# Nanobody variants against a lipoate–protein ligase

The target was lipoate–protein ligase from Nitrososphaerota.

Target sequence: MKNLANIFKAKKLIKISMSYDNKKNVIGSIKITGDFFIHPEETLETLEDNLANTKLERNEISKKVEESLKNSEAFGFDVNSMTDAIMGCLKNE

Starting nanobody, numbered sequentially: EVQLVESGGGLVQPGRSLTLSCAASGFTVSDYIMGWYRQAPGKQRELVAAIVGDDTYYADSVKGRFTISRDNAKNSIYLQMNSLRPEDTALYYCAARRFDQTKFRYWGQGTQVTVSS

Co-folded model of the target and the binder:
């Protein structure tokens, strides 16, 4: 397991920290913080949980992000920018 | 001790204006993400407006009618509510969170706004 991180500027700042299994190309655990808003507030914890053990490929990440945000309001990012923030962890490897 | 104290609520007629205030102590409002939430009877609490640095966000239902602002000298935030409607009737809460948190942790007790003829 490797530790990856990214700081990404969407409309607001997104900070990603994750454990990553580079042999399986999967996320272990992930933490997402920043100066964005999301409501209901528990939505972000749900997204973090849904991303655990997910293949770190754009299409897979985008599907998980979109599904997790389906019944929420997010200010400062959208599905694409959150996906970009998460995928950016590979560029910082 | 962190405290948020709202004031300025009241009973007003539709189409009128009110200004809500939230005085903060125990932290500096410019270092936090500050917001206004409201909860109508029988409904879930909803975000109304938020301010982060110089950026502001508004719920669609209040956009163009409500304005959030911050006065650093008074360590306070405000909500200017214009063109009030009966559906704006709610208990209004001031809330604060740090940038490294995802949830608002500090809440005031609320101030009641009632819009009725």
């Amino acid at each position: 397991m490797k530790n990856l991180a990214n700081i990404f500027k969407a409309k607001k700042l997104i900070k990603i920290s994750m454990s990553y299994d580079n042999k399986k190309n999967v996320i272990g655990s992930i933490k997402i913080t920043g100066d964005f808003f999301i409501h209901p507030e528990e939505t972000l914890e749900t997204l973090e949980d849904n991303l655990a053990n997910t293949k770190l490929e754009r299409n897979e990440i985008s599907k998980k992000v979109e599904e997790s945000l389906k019944n929420s309001e997010a200010f400062g990012f959208d599905v694409n920018s959150m996906t970009d923030a998460i995928m950016g962890c590979l560029k910082n490897e | 001790e962190v405290q948020l104290v709202e004031s300025g609520g009241g009973l007003v007629q539709p189409g009128r204006s009110l200004t809500l205030s939230c005085a903060a102590s125990g932290f500096t409002v410019s270092d936090y993400i500050m917001g206004w939430y409201r909860q109508a009877p029988g409904k879930q609490r909803e975000l109304v407006a938020a301010i982060v640095g110089d950026d502001t966000y508004y719920a669609d239902s209040v956009k163009g009618r409500f304005t959030i602002s911050r006065d650093n000298a008074k360590n306070s935030i405000y909500l200017q509510m214009n063109s009030l409607r009966p559906e704006d009737t709610a208990l209004y809460y001031c809330a604060a969170r740090r940038f490294d948190q995802t949830k608002f942790r500090y809440w005031g007790q609320g101030t009641q706004v009632t819009v009725s003829s």

All structures and binding changes described here were computed, and none was measured.

## CDR2 and CDR3 around target Asp35 and Phe37

The first variant changed the binder's valine 52 to threonine in CDR2, and phenylalanine 99 to alanine and threonine 102 to serine in CDR3. The starting design could not be placed reliably, so its contacts were unknown. The variant was predicted to bind far better and became the current lead. Thr52 hydrogen-bonded to target Lys12 and the Asp35 backbone, Ala99 paired backbones with target Gly34, and Ser102 only grazed the surface. A smaller residue 99 may have let the backbones meet, but no change was tested alone.

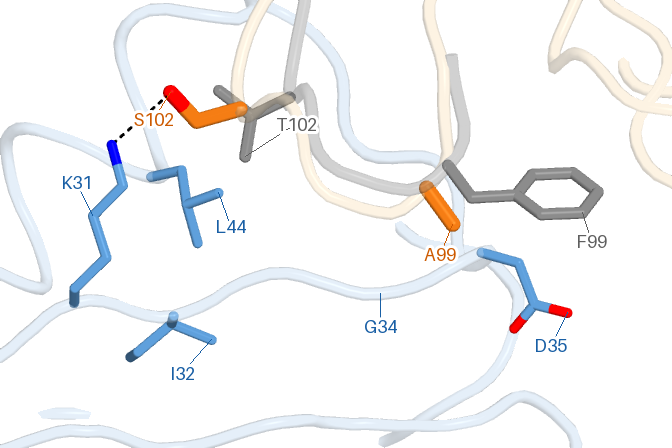
Phenylalanine 99 to alanine and threonine 102 to serine (old gray, new orange), with target Lys31, Ile32, Gly34, Asp35 and Leu44 (blue). In every panel, a dashed line is a polar contact in that particular model; the discussion ignores those that don't recur across predictions.

Next came threonine 52 to lysine, aspartate 55 to isoleucine and tyrosine 57 to leucine. Alongside Thr52's hydrogen bonds, Asp55 had formed a salt bridge with target Lys12, and Tyr57 had rested on target Phe37. Predicted binding was far worse, with no dependable placement. Removing an acid and adding a lysine near target Lys12 may have caused repulsion.

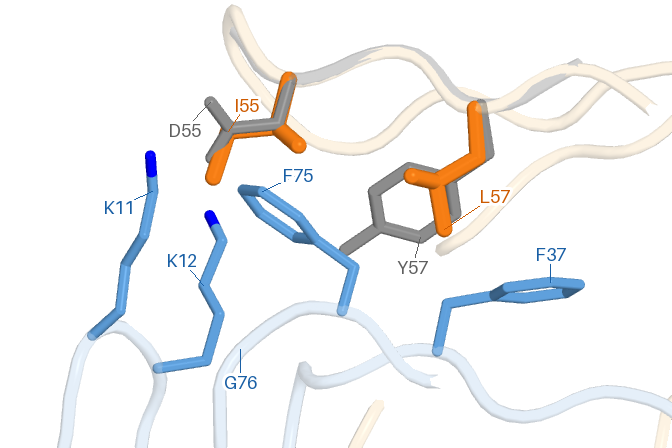
Tyrosine 57 to leucine and aspartate 55 to isoleucine, overlaid on the earlier pose near target Lys12, Phe37 and Phe75.

In CDR3, phenylalanine 104 to tyrosine altered a residue whose ring lay against target Phe37 and whose backbone hydrogen-bonded to target Glu41. This variant was predicted to bind worse. The ring contact survived, but the hydrogen bond went, as did binder Lys103's packing against Glu41. Accommodating the hydroxyl probably shifted the loop.

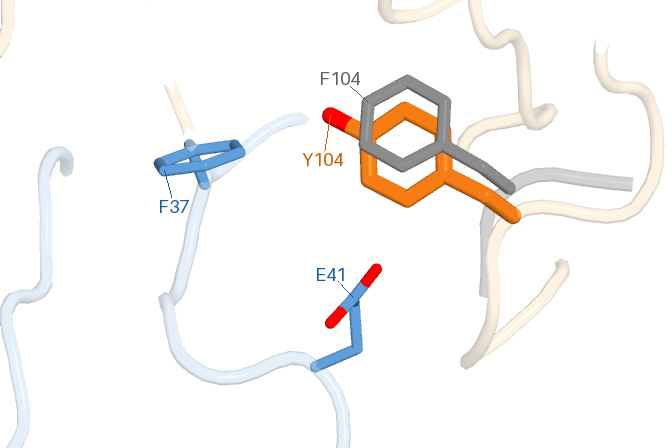
Phenylalanine 104 to tyrosine, with target Phe37 and Glu41.

Another variant combined threonine 52 to isoleucine, glycine 53 to valine and lysine 103 to serine. Thr52 had bonded to target Lys12 and Asp35, Gly53 had brushed Lys12, and Lys103 had paired with target Glu45. It was predicted to bind far worse and gave no convincing complex. Losing the threonine hydroxyl, losing the charge or crowding the glycine site could each have contributed.

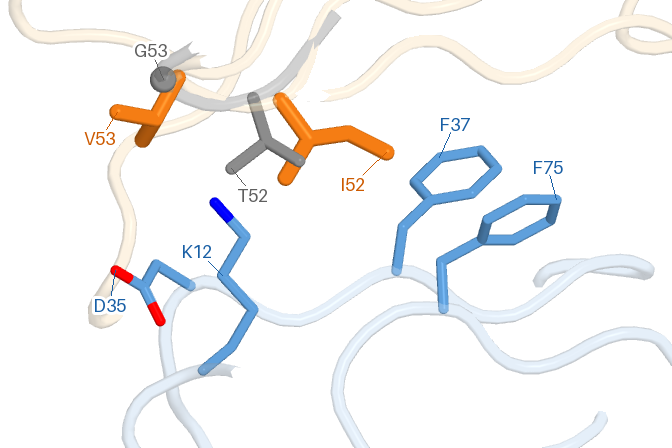
Threonine 52 to isoleucine and glycine 53 to valine, with target Lys12, Asp35, Phe37 and Phe75.

Serine 102 to glutamine lengthened a CDR3 side chain that had only skimmed target residues 31–33, Glu41 and Leu44. Predicted to bind better, this variant became the current lead. Gln102 hydrogen-bonded to the target's Ile32 backbone and Glu48 and lay against Leu44. Its longer reach apparently let the amide bridge a strand and a helix.

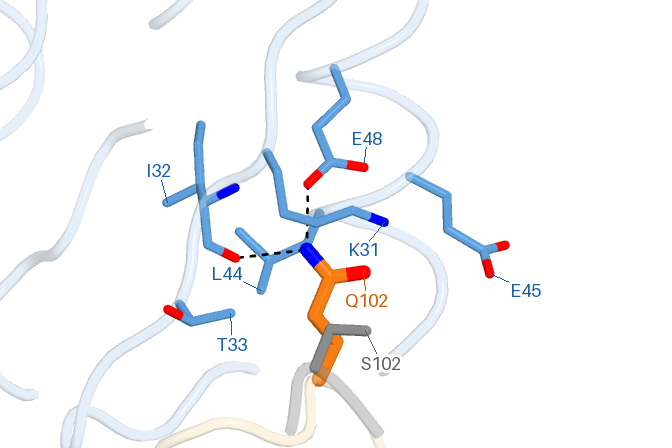
Serine 102 to glutamine, with target Ile32, Leu44 and Glu48.

Threonine 52 to glutamate, tyrosine 57 to lysine and phenylalanine 104 to tyrosine followed together. The old residues had hydrogen-bonded to target Asp35, Glu73 and Glu41 respectively, and both rings had touched target Phe37. Binding was predicted to be far worse, and no reliable pose emerged. Tyr104 had already been unfavorable alone, and two new charges at packed positions may have added to the cost.

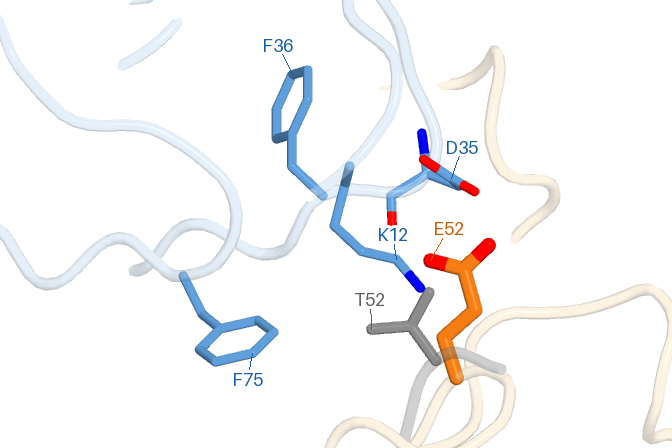
Threonine 52 to glutamate, overlaid on the earlier pose near target Lys12, Asp35, Phe36 and Phe75.

## The target's Phe75 patch, Gly34 strand and acidic helix

Aspartate 55 to phenylalanine replaced a CDR2 residue that formed salt bridges with target Lys11 and Lys12 and touched Phe75. The variant was predicted to bind about equally well and was not kept. Phe55 lay against both lysines and target Phe75 and Gly76, while binder Thr52 and Tyr57 each lost a hydrogen bond. Broader packing seemed to offset the lost polar contacts.

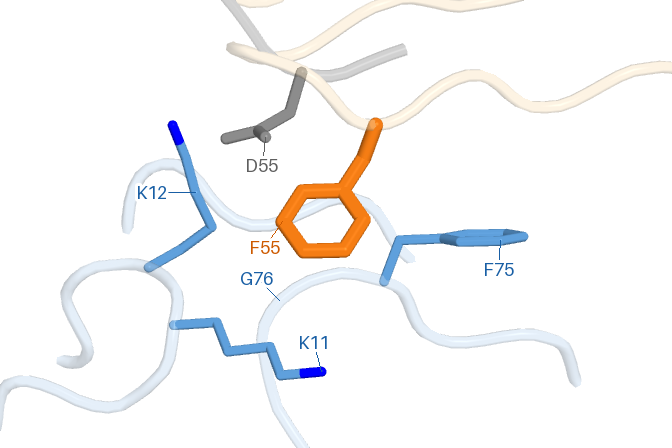
Aspartate 55 to phenylalanine, with target Lys11, Lys12, Phe75 and Gly76.

Aspartate 55 to tryptophan put a larger ring in place of the same salt-bridging acid. This was predicted to bind far worse. Trp55 touched target Phe37 and Phe75 but neither lysine, and the same two hydrogen bonds disappeared. The indole was probably too bulky to sit where phenylalanine had.

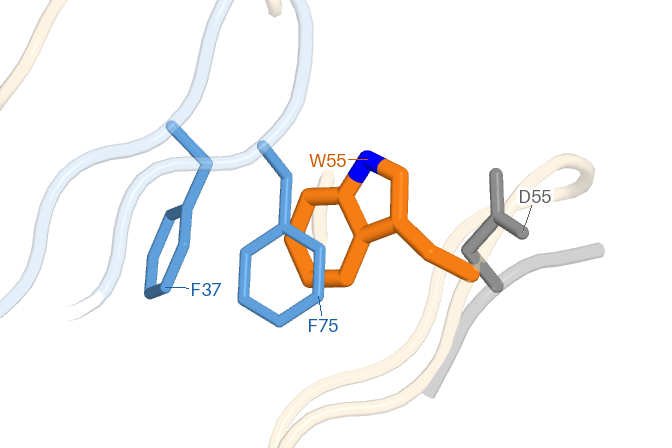
Aspartate 55 to tryptophan near target Phe37 and Phe75, with the old binder overlaid on the new pose.

Lysine 103 to arginine changed a CDR3 residue that leaned on target Glu41 and formed a salt bridge with Glu45. Predicted binding was essentially unchanged, and the current lead stayed. Arg103 made the same contacts, suggesting that either long, positive side chain suited this acidic helix.

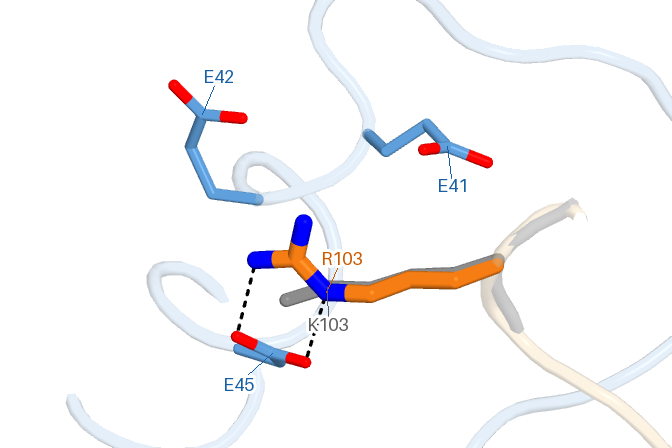
Lysine 103 to arginine, with target Glu41, Glu42 and Glu45.

Alanine 99 to serine added a hydroxyl where CDR3 lay against target Gly34 and Asp35. The variant was predicted to bind much as before, so alanine remained. Ser99 kept the packing and the bond to Gly34, as might be expected of a bond between backbones.

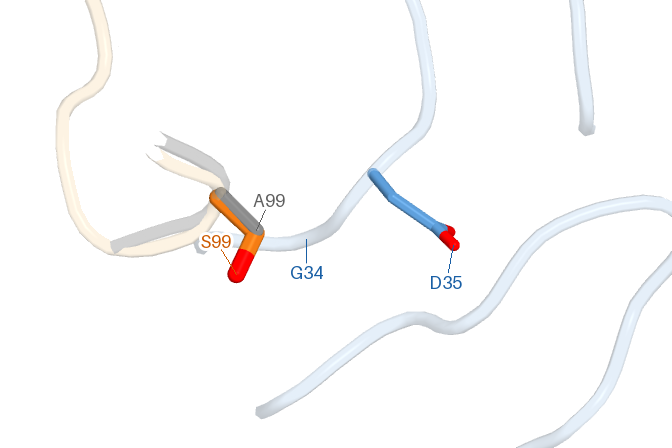
Alanine 99 to serine, with target Gly34 and Asp35.

Tyrosine 32 to tryptophan, in CDR1, was then combined with aspartate 55 to phenylalanine and lysine 103 to arginine. Tyr32 had made no lasting contact, while Asp55 and Lys103 held their salt bridges. The combination was predicted to bind better and became the current lead. Phe55 again covered the target's Phe75 patch, Arg103 additionally reached target Glu42, and Trp32 made no lasting contact either. The changes at 55 and 103 had each been neutral alone, so the gain may have come indirectly from Trp32 or from the changes acting together.

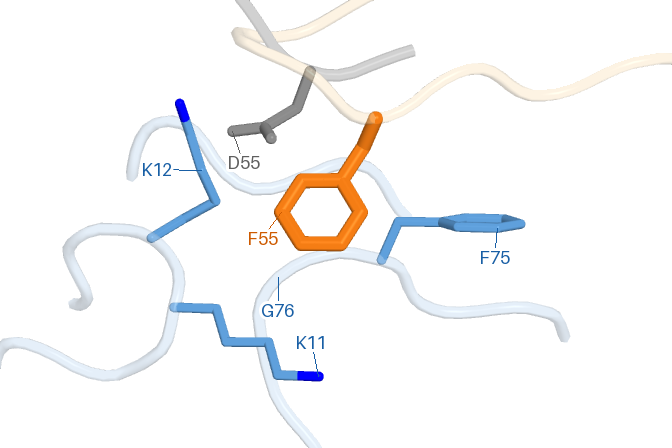
Aspartate 55 to phenylalanine, with target Lys11, Lys12, Phe75 and Gly76.

The next variant carried phenylalanine 55 to methionine, tyrosine 57 to phenylalanine and arginine 103 to leucine. Phe55 had covered the Phe75 patch, Tyr57 had touched target Phe37, His39 and Phe75, and Arg103 had paired with target Glu45. It was predicted to bind worse. Phe57 kept its packing, but Met55 lost target Lys11, Leu103 touched only target Glu41, and binder Phe104 lost its backbone hydrogen bond. A nonpolar residue facing glutamates was one plausible cause.

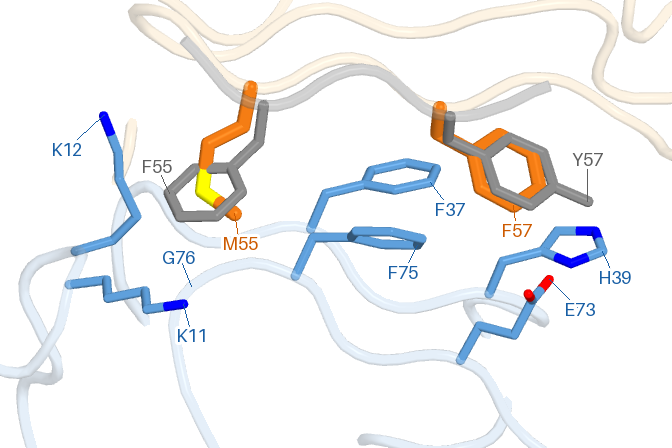
Tyrosine 57 to phenylalanine and phenylalanine 55 to methionine, with target Lys11, Lys12, Phe37, His39 and Phe75.

## The flanks of CDR3 and the CDR2 turn

Glycine 53 to valine, arginine 103 to threonine and phenylalanine 104 to tyrosine altered residues that had respectively grazed target Lys12, paired with Glu45 and rested on Phe37. The variant was predicted to bind far worse and could not be placed with confidence. The Tyr104 penalty may have been compounded by the lost charge or a stiffer CDR2.

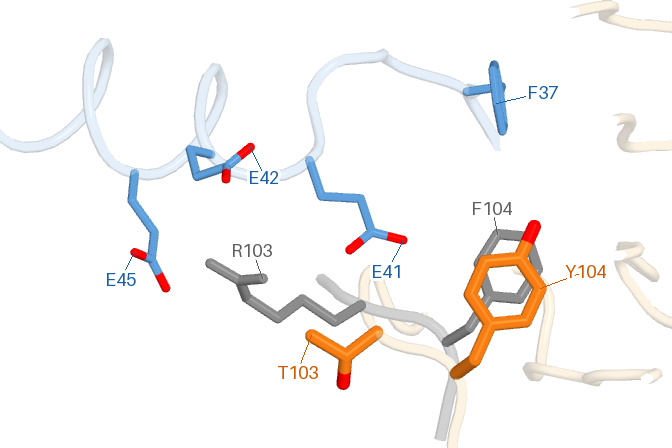
Phenylalanine 104 to tyrosine and arginine 103 to threonine, with target Phe37, Glu41, Glu42 and Glu45.

Arginine 98 to serine shortened a CDR3 residue with no persistent target contact. This variant was predicted to bind better and became the current lead. Ser98 also stayed clear, but binder Asp100 gained a salt bridge with target Lys15, and framework Tyr37 hydrogen-bonded to target Glu41. Removing the arginine may have freed Asp100 or let the loop settle differently.

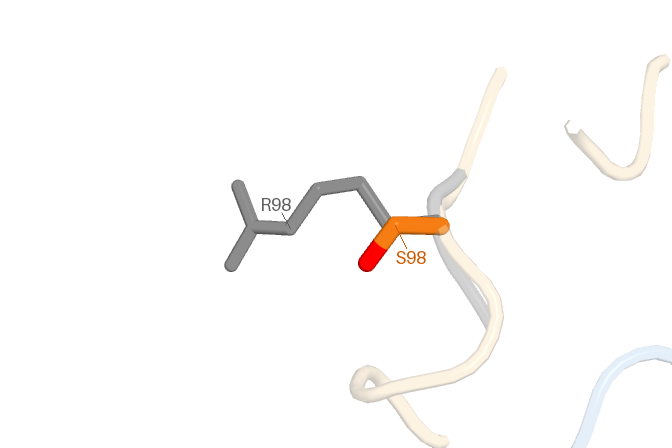
Arginine 98 to serine, with no target residue near enough to draw.

Arginine 103 to lysine restored the original residue where arginine had touched target Glu41 and Glu42 and paired with Glu45. It was predicted to bind about the same, and arginine was retained. Lys103 only brushed Glu41 and Glu45, so a nearby positive charge may have mattered more than a fixed salt bridge.

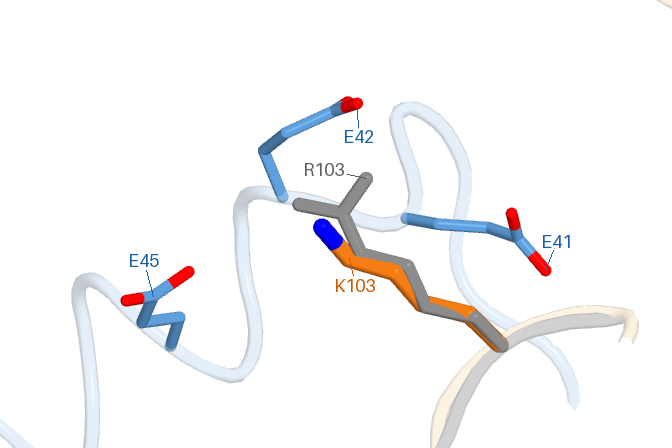
Arginine 103 to lysine, with target Glu41, Glu42 and Glu45.

Phenylalanine 104 to arginine replaced the ring lying against target Phe37 and Glu41. The prediction was for far worse binding. Arg104 found no stable partner, and binder Phe55 left target Lys11, Lys12 and Gly76 for Phe37. A flexible, charged side chain apparently could not replace the aromatic packing, and the binder shifted.

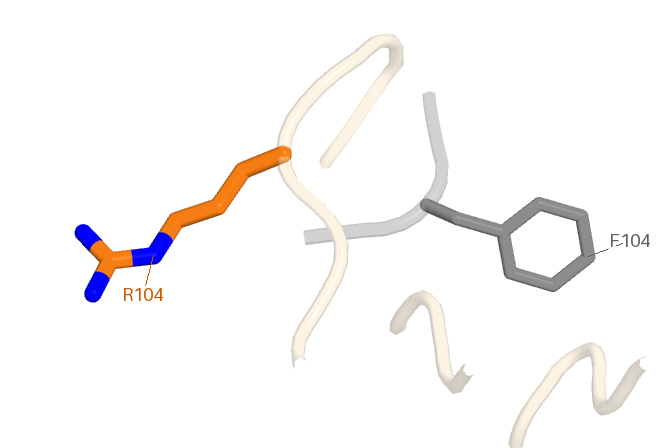
Phenylalanine 104 to arginine, with the old binder overlaid on the new pose and no target residue near enough to draw.

Phenylalanine 55 to serine, alanine 99 to tyrosine and phenylalanine 104 to tyrosine changed residues lying on the target's Phe75 patch, Gly34 and Phe37 respectively. Together they were predicted to bind far worse. Ser55 merely grazed target Lys12, Tyr104 lacked the bond to target Glu41, and Tyr99 kept alanine's contacts. This pointed toward positions 55 and 104, without isolating either.

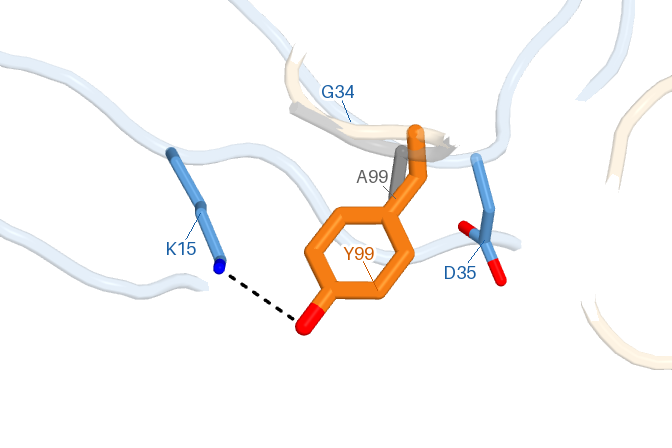
Alanine 99 to tyrosine, with target Lys15, Gly34 and Asp35.

Glycine 53 to arginine added a long side chain where CDR2 had lightly touched target Lys12. The variant was predicted to bind far worse. Arg53 still only brushed Lys12, while neighboring Thr52 lost its packing there and its bond to target Asp35. Binder Arg103 gained a salt bridge with target Glu41, but Tyr37 lost its bond to that residue. Bulk or charge repulsion probably displaced the turn.

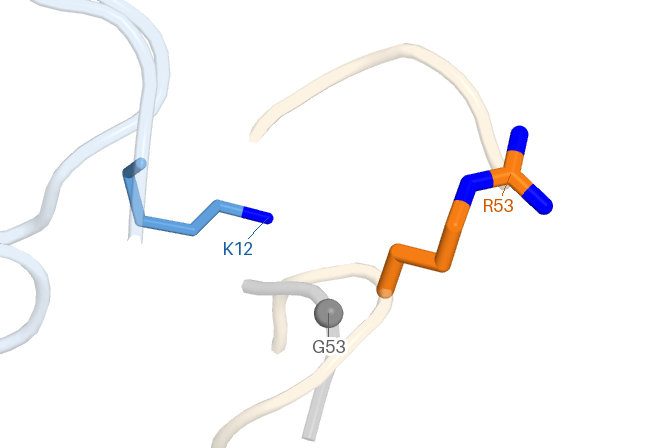
Glycine 53 to arginine, with target Lys12.

## The whole interface

The best design was the lead that acquired Ser98, which also carried Trp32, Thr52, Phe55, Ala99, Gln102 and Arg103. It was predicted to bind far better than the start, with a confidently modelled interface.

Final sequence: EVQLVESGGGLVQPGRSLTLSCAASGFTVSDWIMGWYRQAPGKQRELVAAITGDFTYYADSVKGRFTISRDNAKNSIYLQMNSLRPEDTALYYCAARSADQQRFRYWGQGTQVTVSS

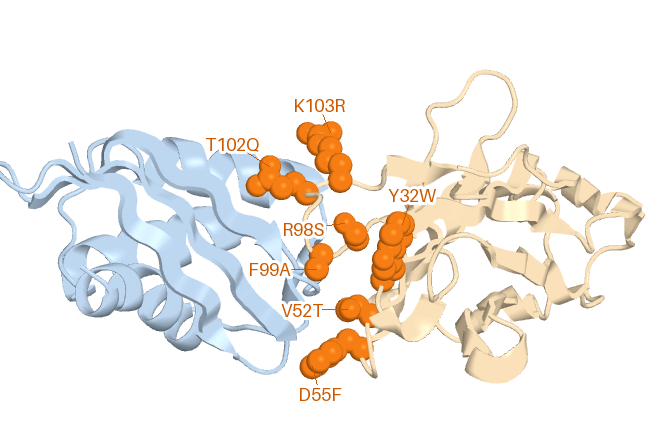
The final complex, with the target pale blue, the binder pale orange and side chains that differ from the start as orange spheres.

The predictions favored aromatic packing around target Phe37 and Phe75, supplied by binder Phe104, Tyr57 and Phe55, although aspartate did about as well at 55 through salt bridges. They also favored hydrogen bonds to the target backbone from Ile32 to Phe36, made by binder Thr52, Arg97, a small residue at 99 and a long amide at 102. Position 103 suited lysine or arginine facing the target's acidic helix, while serine was preferred to arginine at 98.

Taken singly, tyrosine or arginine at 104, tryptophan at 55 and arginine in place of Gly53 all weakened predicted binding. Replacing Thr52 or Tyr57, placing valine at 53 and removing the charge at 103 also looked unfavorable, but were tested only alongside other changes.